# Side-chain replacements in a minibinder against 8-oxo-dGTP diphosphatase

The target is a Bacillota 8-oxo-dGTP diphosphatase, a type of enzyme that hydrolyses an oxidized nucleotide.

Target sequence: MEKWDVYDKNRKFLHRTHERGVPIKDGDYHIVAHAWIRNNQKQLLLTKRHPNKPFGDLWEYPGGSIMIGESSLQGVLREIKEEIGVNLDPNNATLLKTERRDQYHDFNDIWLFDQEVDLSETSLQPEEVMDIKWVSKDELNEMEEENLLVPLVYIKELFD

Starting minibinder, 80 residues: MEDEELTEEEKKANEKLLEAALKGIEKRKGAKREKAEELYEQMEKAFKEKRPKKFKHSVIKILGYFQFLEDQENGRPSRR

The two are predicted to dock like this:
């Protein structure tokens, strides 16, 4: 069973853990992290969620929950390797933004990696990721208009 | 870009989905209610625009959020 380190609303570490599937206490938060991956053409990488997951068939930039004992960077590197088989370079990581999401009981760390990825060499985790693609700004806007995007923060300045 | 027009039966089913979503919102407060209302507005807009694929995507969003909340409240697996 997966376990998470617990923080308060100001991101103070509370030195206790929470298990996946246990009701989260009001005022308790965990950390999730997502990765924007950007190529030399200033396109950003999106993945399509498996239809059996919540938000199935919608697209997102990938990520997941940070496990006990991991830093945010360690966790996002692990999640990307697990989901799409990509070894992101931690030396090129930039923490763009952290947001507290009271509607999800978490802090969402949004990372940027400027790194080329050959999509033909990715290995998608078959129970979690259905598809992967590079998108331009116009393509992201079209997907947003069609309600195709998982509700996350989409930082459109990254295309500039 | 829209697909095929809905039958009257399908239109009625979508109206029932809108009603069910409103009932799910009524149970919520604070930031959780605000999020659900935001997603409902997307549903309602897609319905009024007669955009069936867009409406389907909005249903996935709001049901996904309700499922997340139910799982969290009942100790079931939450989203990644």
């Amino acid at each position: 069973m997966e376990k998470w380190d617990v923080y308060d609303k100001n991101r103070k570490f509370l030195h206790r853990t929470h298990e996946r599937g246990v009701p989260i206490k009001d005022g308790d938060y965990h950390i999730v992290a997502h990765a924007w991956i950007r190529n030399n053409q200033k396109q950003l990488l999106l993945t399509k969620r498996h239809p059996n997951k919540p938000f199935g068939d919608l697209w997102e930039y990938p990520g997941g929950s940070i496990m006990i004992g991991e830093s945010s960077l360690q966790g996002v590197l692990r999640e990307i390797k697990e989901e799409i088989g990509v070894n992101l370079d931690p030396n090129n990581a930039t923490l763009l933004k952290t947001e507290r999401r009271d509607q999800y009981h978490d802090f969402n760390d949004i990372w940027l990696f400027d790194q080329e990825v050959d999509l033909s060499e990715t290995s998608l985790q078959p129970e979690e990721v259905m598809d992967i693609k590079w998108v331009s700004k116009d393509e992201l806007n079209e997907m947003e208009e069609e309600n195709l995007l998982v509700p996350l923060v989409y930082i459109k300045e990254l295309f500039d | 870009m829209e697909d095929e027009e809905l039958t009257e039966e399908e239109k009625k089913a979508n109206e029932k989905l809108l009603e069910a979503a409103l009932k799910g919102i009524e149970k919520r407060k604070g930031a959780k209610r605000e999020k659900a209302e935001e997603l409902y507005e997307q549903m309602e807009k897609a319905f009024k625009e007669k955009r069936p694929k867009k409406f389907k995507h909005s249903v996935i969003k709001i049901l996904g959020y309700f499922q997340f909340l139910e799982d969290q409240e009942n100790g079931r697996p939450s989203r990644r």

The site includes a hydrophobic patch at target F55 and L58, the loop around Q103 and Y104, and a stretch from acidic E145 and E146 to P151. The binder approaches with its second and third helices and its C-terminal tail. All structures and binding effects here are predictions, not experimental measurements.

Each variant is compared with the template, the best design so far. Replacements always refer to binder residues.

## F68→R

F68→R is expected to be a much weaker binder. In the template, F68 on helix 3 rests against target Y104, whereas the variant has no reliable docked position. A flexible, charged side chain is probably a poor substitute for this aromatic contact.

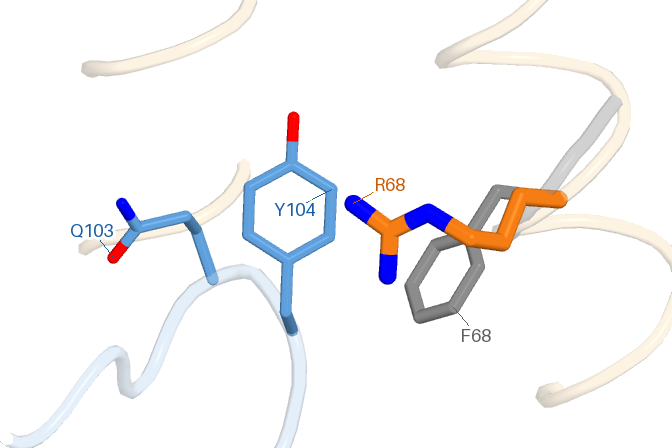
F68→R overlaid on the template's pose near target Q103 and Y104, with the old side chain gray, the new one orange and target residues blue. In every panel, a dashed line is a polar contact in that particular model; only those that persist from model to model count as bonds in the text.

## I60→L

With I60→L, predicted affinity is far lower. I60 on helix 3 sits against target F55 and L58, and the leucine variant cannot be placed with confidence. Both side chains are hydrophobic and equal in size, so the position of the branch may matter.

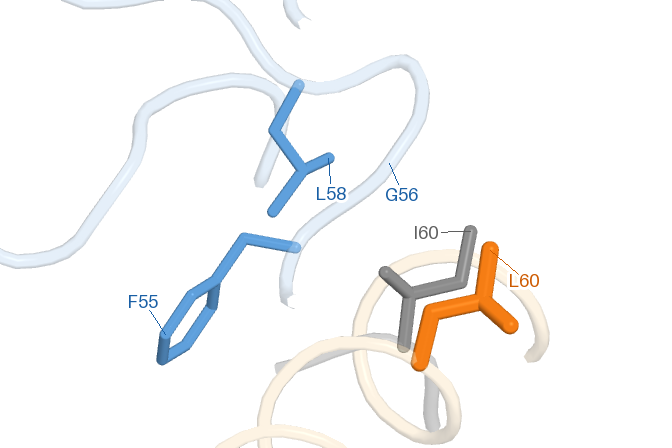
I60→L overlaid on the template's pose near target F55, G56 and L58.

## K61→D

The predicted effect of K61→D is strongly negative. Lysine reaches from helix 3 to target L58 and N147, but with aspartate the binding mode is uncertain. Aspartate may be too short, and it brings negative charge toward an already acidic region.

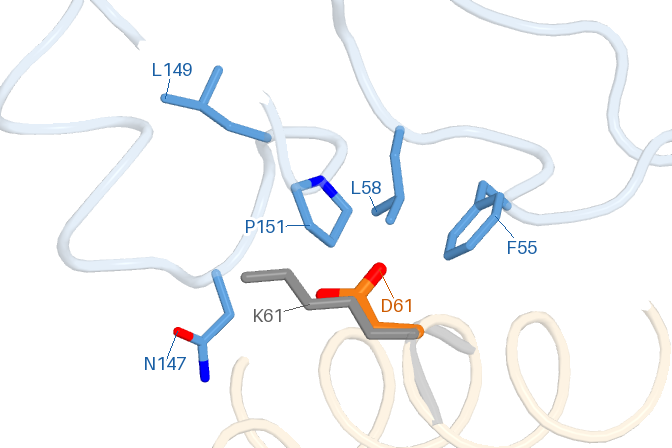
K61→D overlaid on the template's pose near target L58, N147 and L149.

## K61→Y

K61→Y is far inferior by the score. No dependable complex emerges to show what replaces lysine's contacts with target L58 and N147. A rigid ring may not fit where a slender chain does.

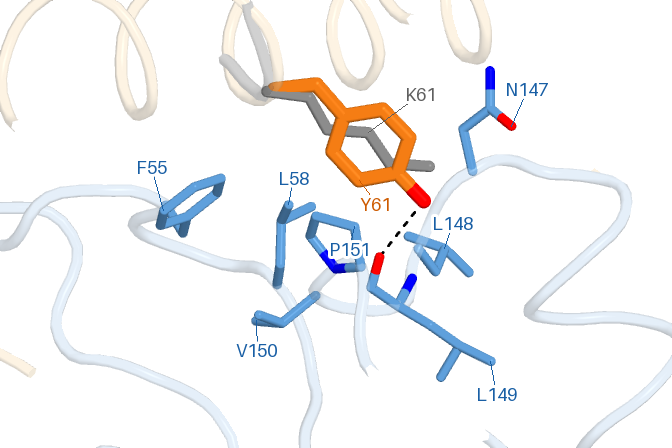
K61→Y beside target F55, L58 and the N147–P151 loop.

## K61→F

K61→F is a much poorer predicted binder, also without a trustworthy pose. Since both aromatics fare badly beside target L58 and N147, the ring is a likelier cause than tyrosine's hydroxyl.

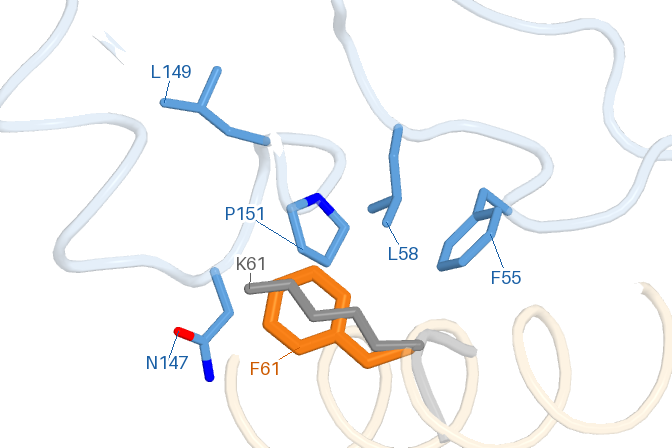
K61→F beside target F55, L58, N147 and P151.

## H57→Q

Predicted affinity is lower with H57→Q. On helix 3, histidine hydrogen-bonds to the backbone of target E146 and touches N147 and L148. Glutamine keeps the latter contacts and adds target L58, but loses the hydrogen bond, which plausibly outweighs the extra packing.

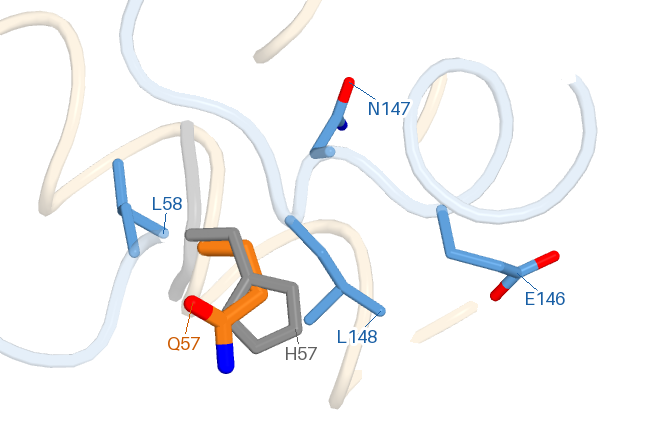
H57→Q beside target L58, E146, N147 and L148.

## K61→Q

K61→Q is expected to be a stronger binder. Where lysine only lies against target L58 and N147, glutamine hydrogen-bonds to the backbone of N147 and L149 and touches N147 and P151. Its neutral amide can both donate and accept hydrogen bonds, which seems to suit this loop's exposed backbone.

Elsewhere, binder K32 gains contact with target Q103, and binder Q67 with target P54. This variant becomes the template.

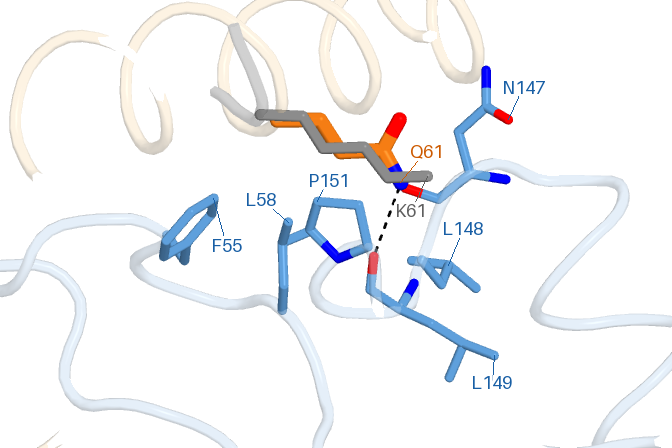
K61→Q beside target L58, N147, L149 and P151.

## S58→M + P77→S

For S58→M + P77→S, the predicted effect is strongly negative. Binder S58 on helix 3 only grazes target N147, while tail residue P77 leans on target W4 and hydrogen-bonds through its backbone to R20. The variant finds no convincing pose. Methionine may crowd the interface, or losing proline may loosen the tail; the pair does not separate these possibilities.

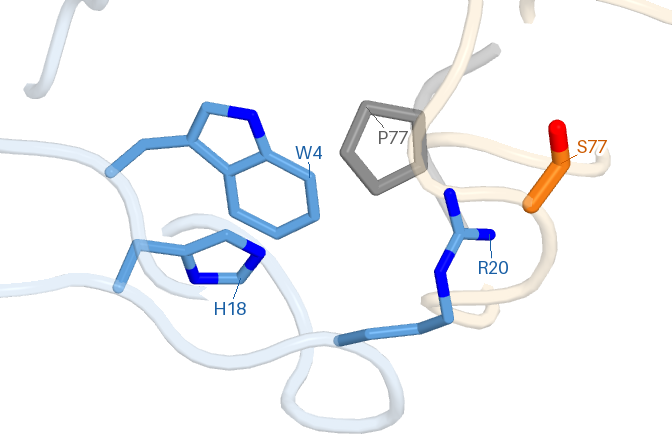
P77→S overlaid on the template's pose near target W4, H18 and R20.

## H57→R + R80→V

H57→R + R80→V is superior by the score. R57 preserves histidine's hydrogen bond to the target E146 backbone and its contacts with N147 and L148, and adds packing and a salt bridge with E146. Binder K54 also gains a backbone hydrogen bond to target N147.

At the tail's tip, R80 gives up a salt bridge with target E60, and valine finds no consistent partner. Pairing arginine with the acidic edge is an attractive explanation, but neither replacement is tested alone. Both enter the template.

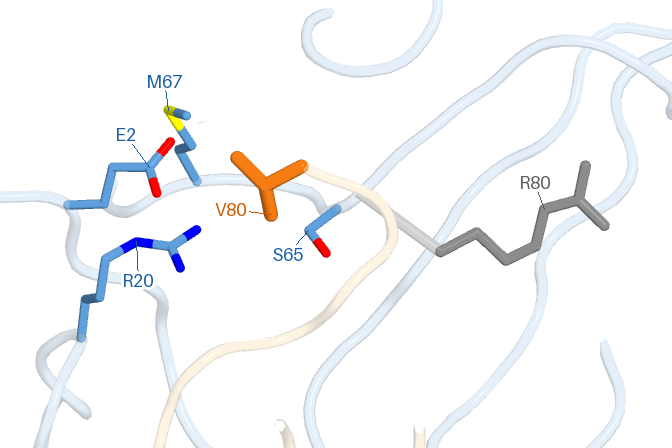
R80→V, with the previous binder overlaid on the new pose, near target E2, R20, S65 and M67.

## G75→R

G75→R is a poorer predicted binder. The tail keeps its backbone hydrogen bond with target G21, and arginine adds packing there. Further away, however, hydrogen bonds disappear between binder K35 and target P151, and from binder K54 and Q61 to target N147. Glycine's flexibility may let the tail settle without disturbing the helices.

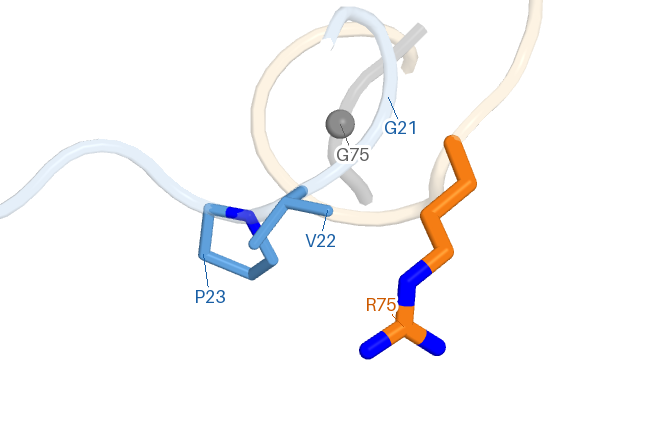
G75→R, with the template overlaid on the new pose, near target G21, V22 and P23.

## S58→H + Y65→F

Predicted affinity falls sharply with S58→H + Y65→F. Histidine turns a glancing contact with target N147 into a hydrogen bond. On the same helix, F65 still nestles against target F55, Q103 and Y104, but lacks the hydroxyl that bonds to the Q103 backbone.

Binder K32 and F68 gain contacts, while K35 and L39 lose theirs with target P151 and binder R51 loses its salt bridge to target E146. The missing hydroxyl, added bulk at 58, or both could be responsible.

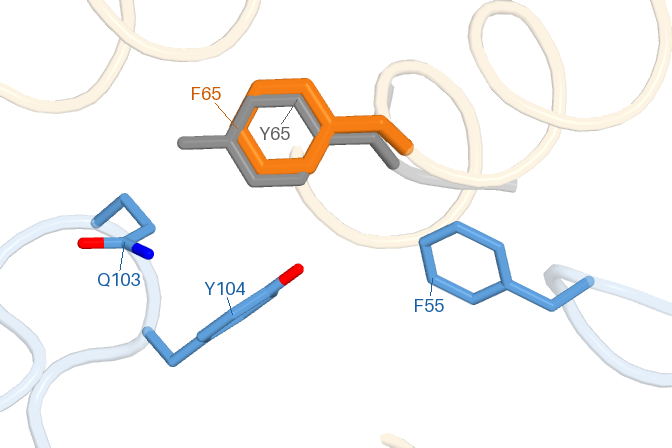
Y65→F beside target F55, Q103 and Y104.

## K35→M

The predicted effect of K35→M is positive. On helix 2, lysine touches target Q103 and P151 and hydrogen-bonds to the P151 backbone. Methionine gives up that bond but keeps both packing contacts and adds target Y104. A flexible, uncharged chain probably fits better between the tyrosine and proline rings. M35 joins the template.

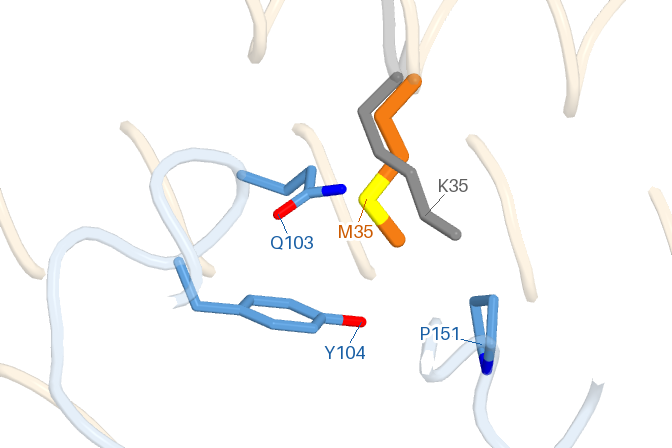
K35→M beside target Q103, Y104 and P151.

## F68→E + G75→D

F68→E + G75→D is expected to be a weaker binder. Residue 68 shifts from target Y104 to F55, and D75 touches target G21 without glycine's backbone hydrogen bond. Binder M35 also loses contact with target P151, Q61 with target L58, and Y65 its hydrogen bond to target Q103. The result agrees with the arginine variants at both positions, though the blame cannot be divided.

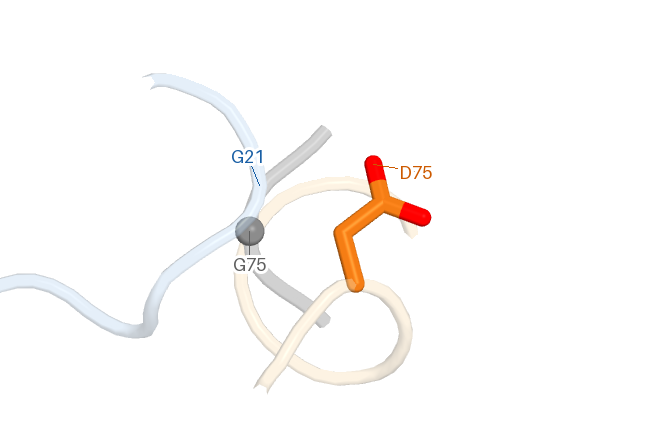
G75→D, with the template overlaid on the new pose, near target G21.

## S58→K + E73→D

S58→K + E73→D is inferior by the score. K58 makes a new hydrogen bond to target N147, while residue 73 on helix 3 only brushes target P23 before and after. Binder R57 loses packing against target E146, and binder I60 against target F55. A larger residue at 58 may displace its neighbors, but the shortened acid could also contribute.

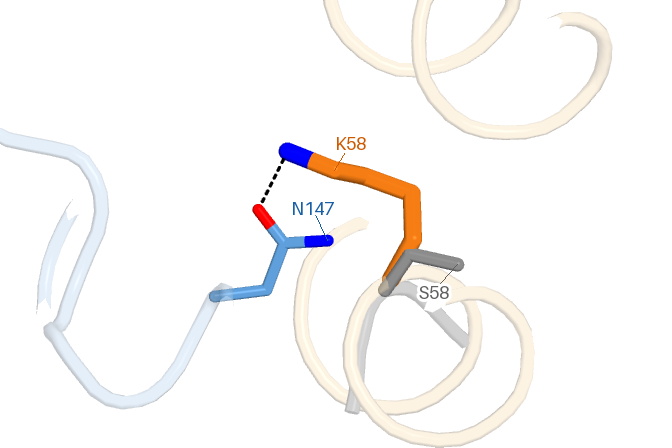
S58→K beside target N147.

## R79→H

R79→H leaves predicted affinity essentially unchanged. In the tail, arginine forms salt bridges with target E60 and E83 and contacts G63 and G64, but lies near the like-charged R49. Histidine keeps the backbone hydrogen bond to target R49 and trades the rest for a hydrogen bond and packing with target S65. Lost attraction may be offset by the new bond and relieved repulsion. The template retains R79.

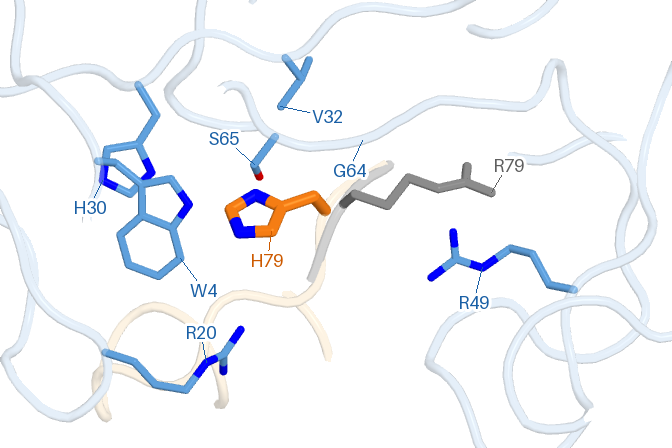
R79→H near target R49, G64 and S65.

## I60→T

The predicted effect of I60→T is neutral. Threonine touches target F55 and L58 just as isoleucine does. Both branch at the β-carbon, unlike leucine, suggesting that shape matters more here than hydrophobicity. I60 stays.

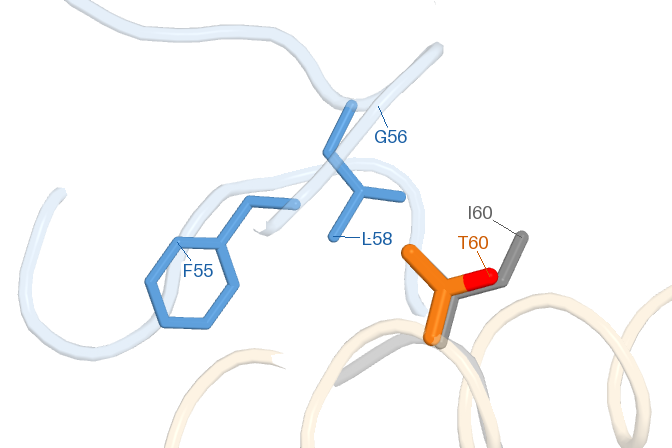
I60→T beside target F55, G56 and L58.

## The resulting design

The best design carries K35→M + H57→R + K61→Q + R80→V. Its predicted affinity is far higher than that of the starting binder, and its interface is modelled with confidence.

Final sequence: MEDEELTEEEKKANEKLLEAALKGIEKRKGAKREMAEELYEQMEKAFKEKRPKKFKRSVIQILGYFQFLEDQENGRPSRV

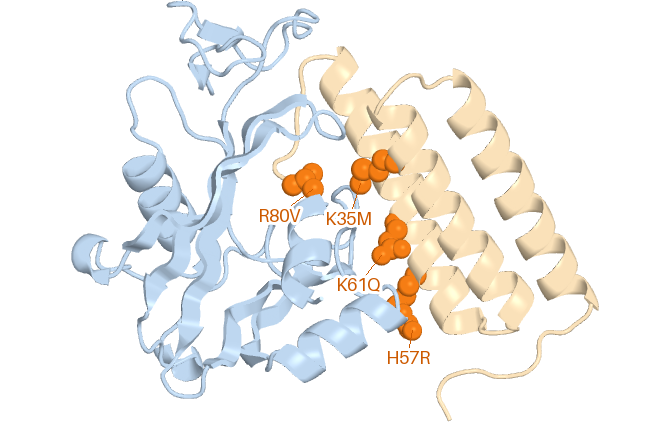
The final complex, with the target pale blue, the binder pale orange and side chains that differ from the start as orange spheres.

## What this target wants

Along target E145–P151, the predictions favor glutamine at binder position 61 for backbone hydrogen bonding, and disfavor aspartate or aromatics there. Binder R51, K54 and R57 complement the acidic edge, although R57 is supported only together with V80.

Around target F55, L58 and Y104, the favored binder residues are methionine at 35, β-branched isoleucine or threonine at 60, and aromatics at 65 and 68. Leucine at 60 and charge at 68 are best avoided. Paired replacements tentatively support keeping the Y65 hydroxyl, a small residue at 58 and proline at 77.

In the tail, the predictions favor glycine at 75 and accept arginine or histidine at 79. V80 reaches target F55 and Y104 in the final model, but its contacts vary between models. Throughout, a new local contact is no guarantee of predicted gain when established contacts elsewhere are lost.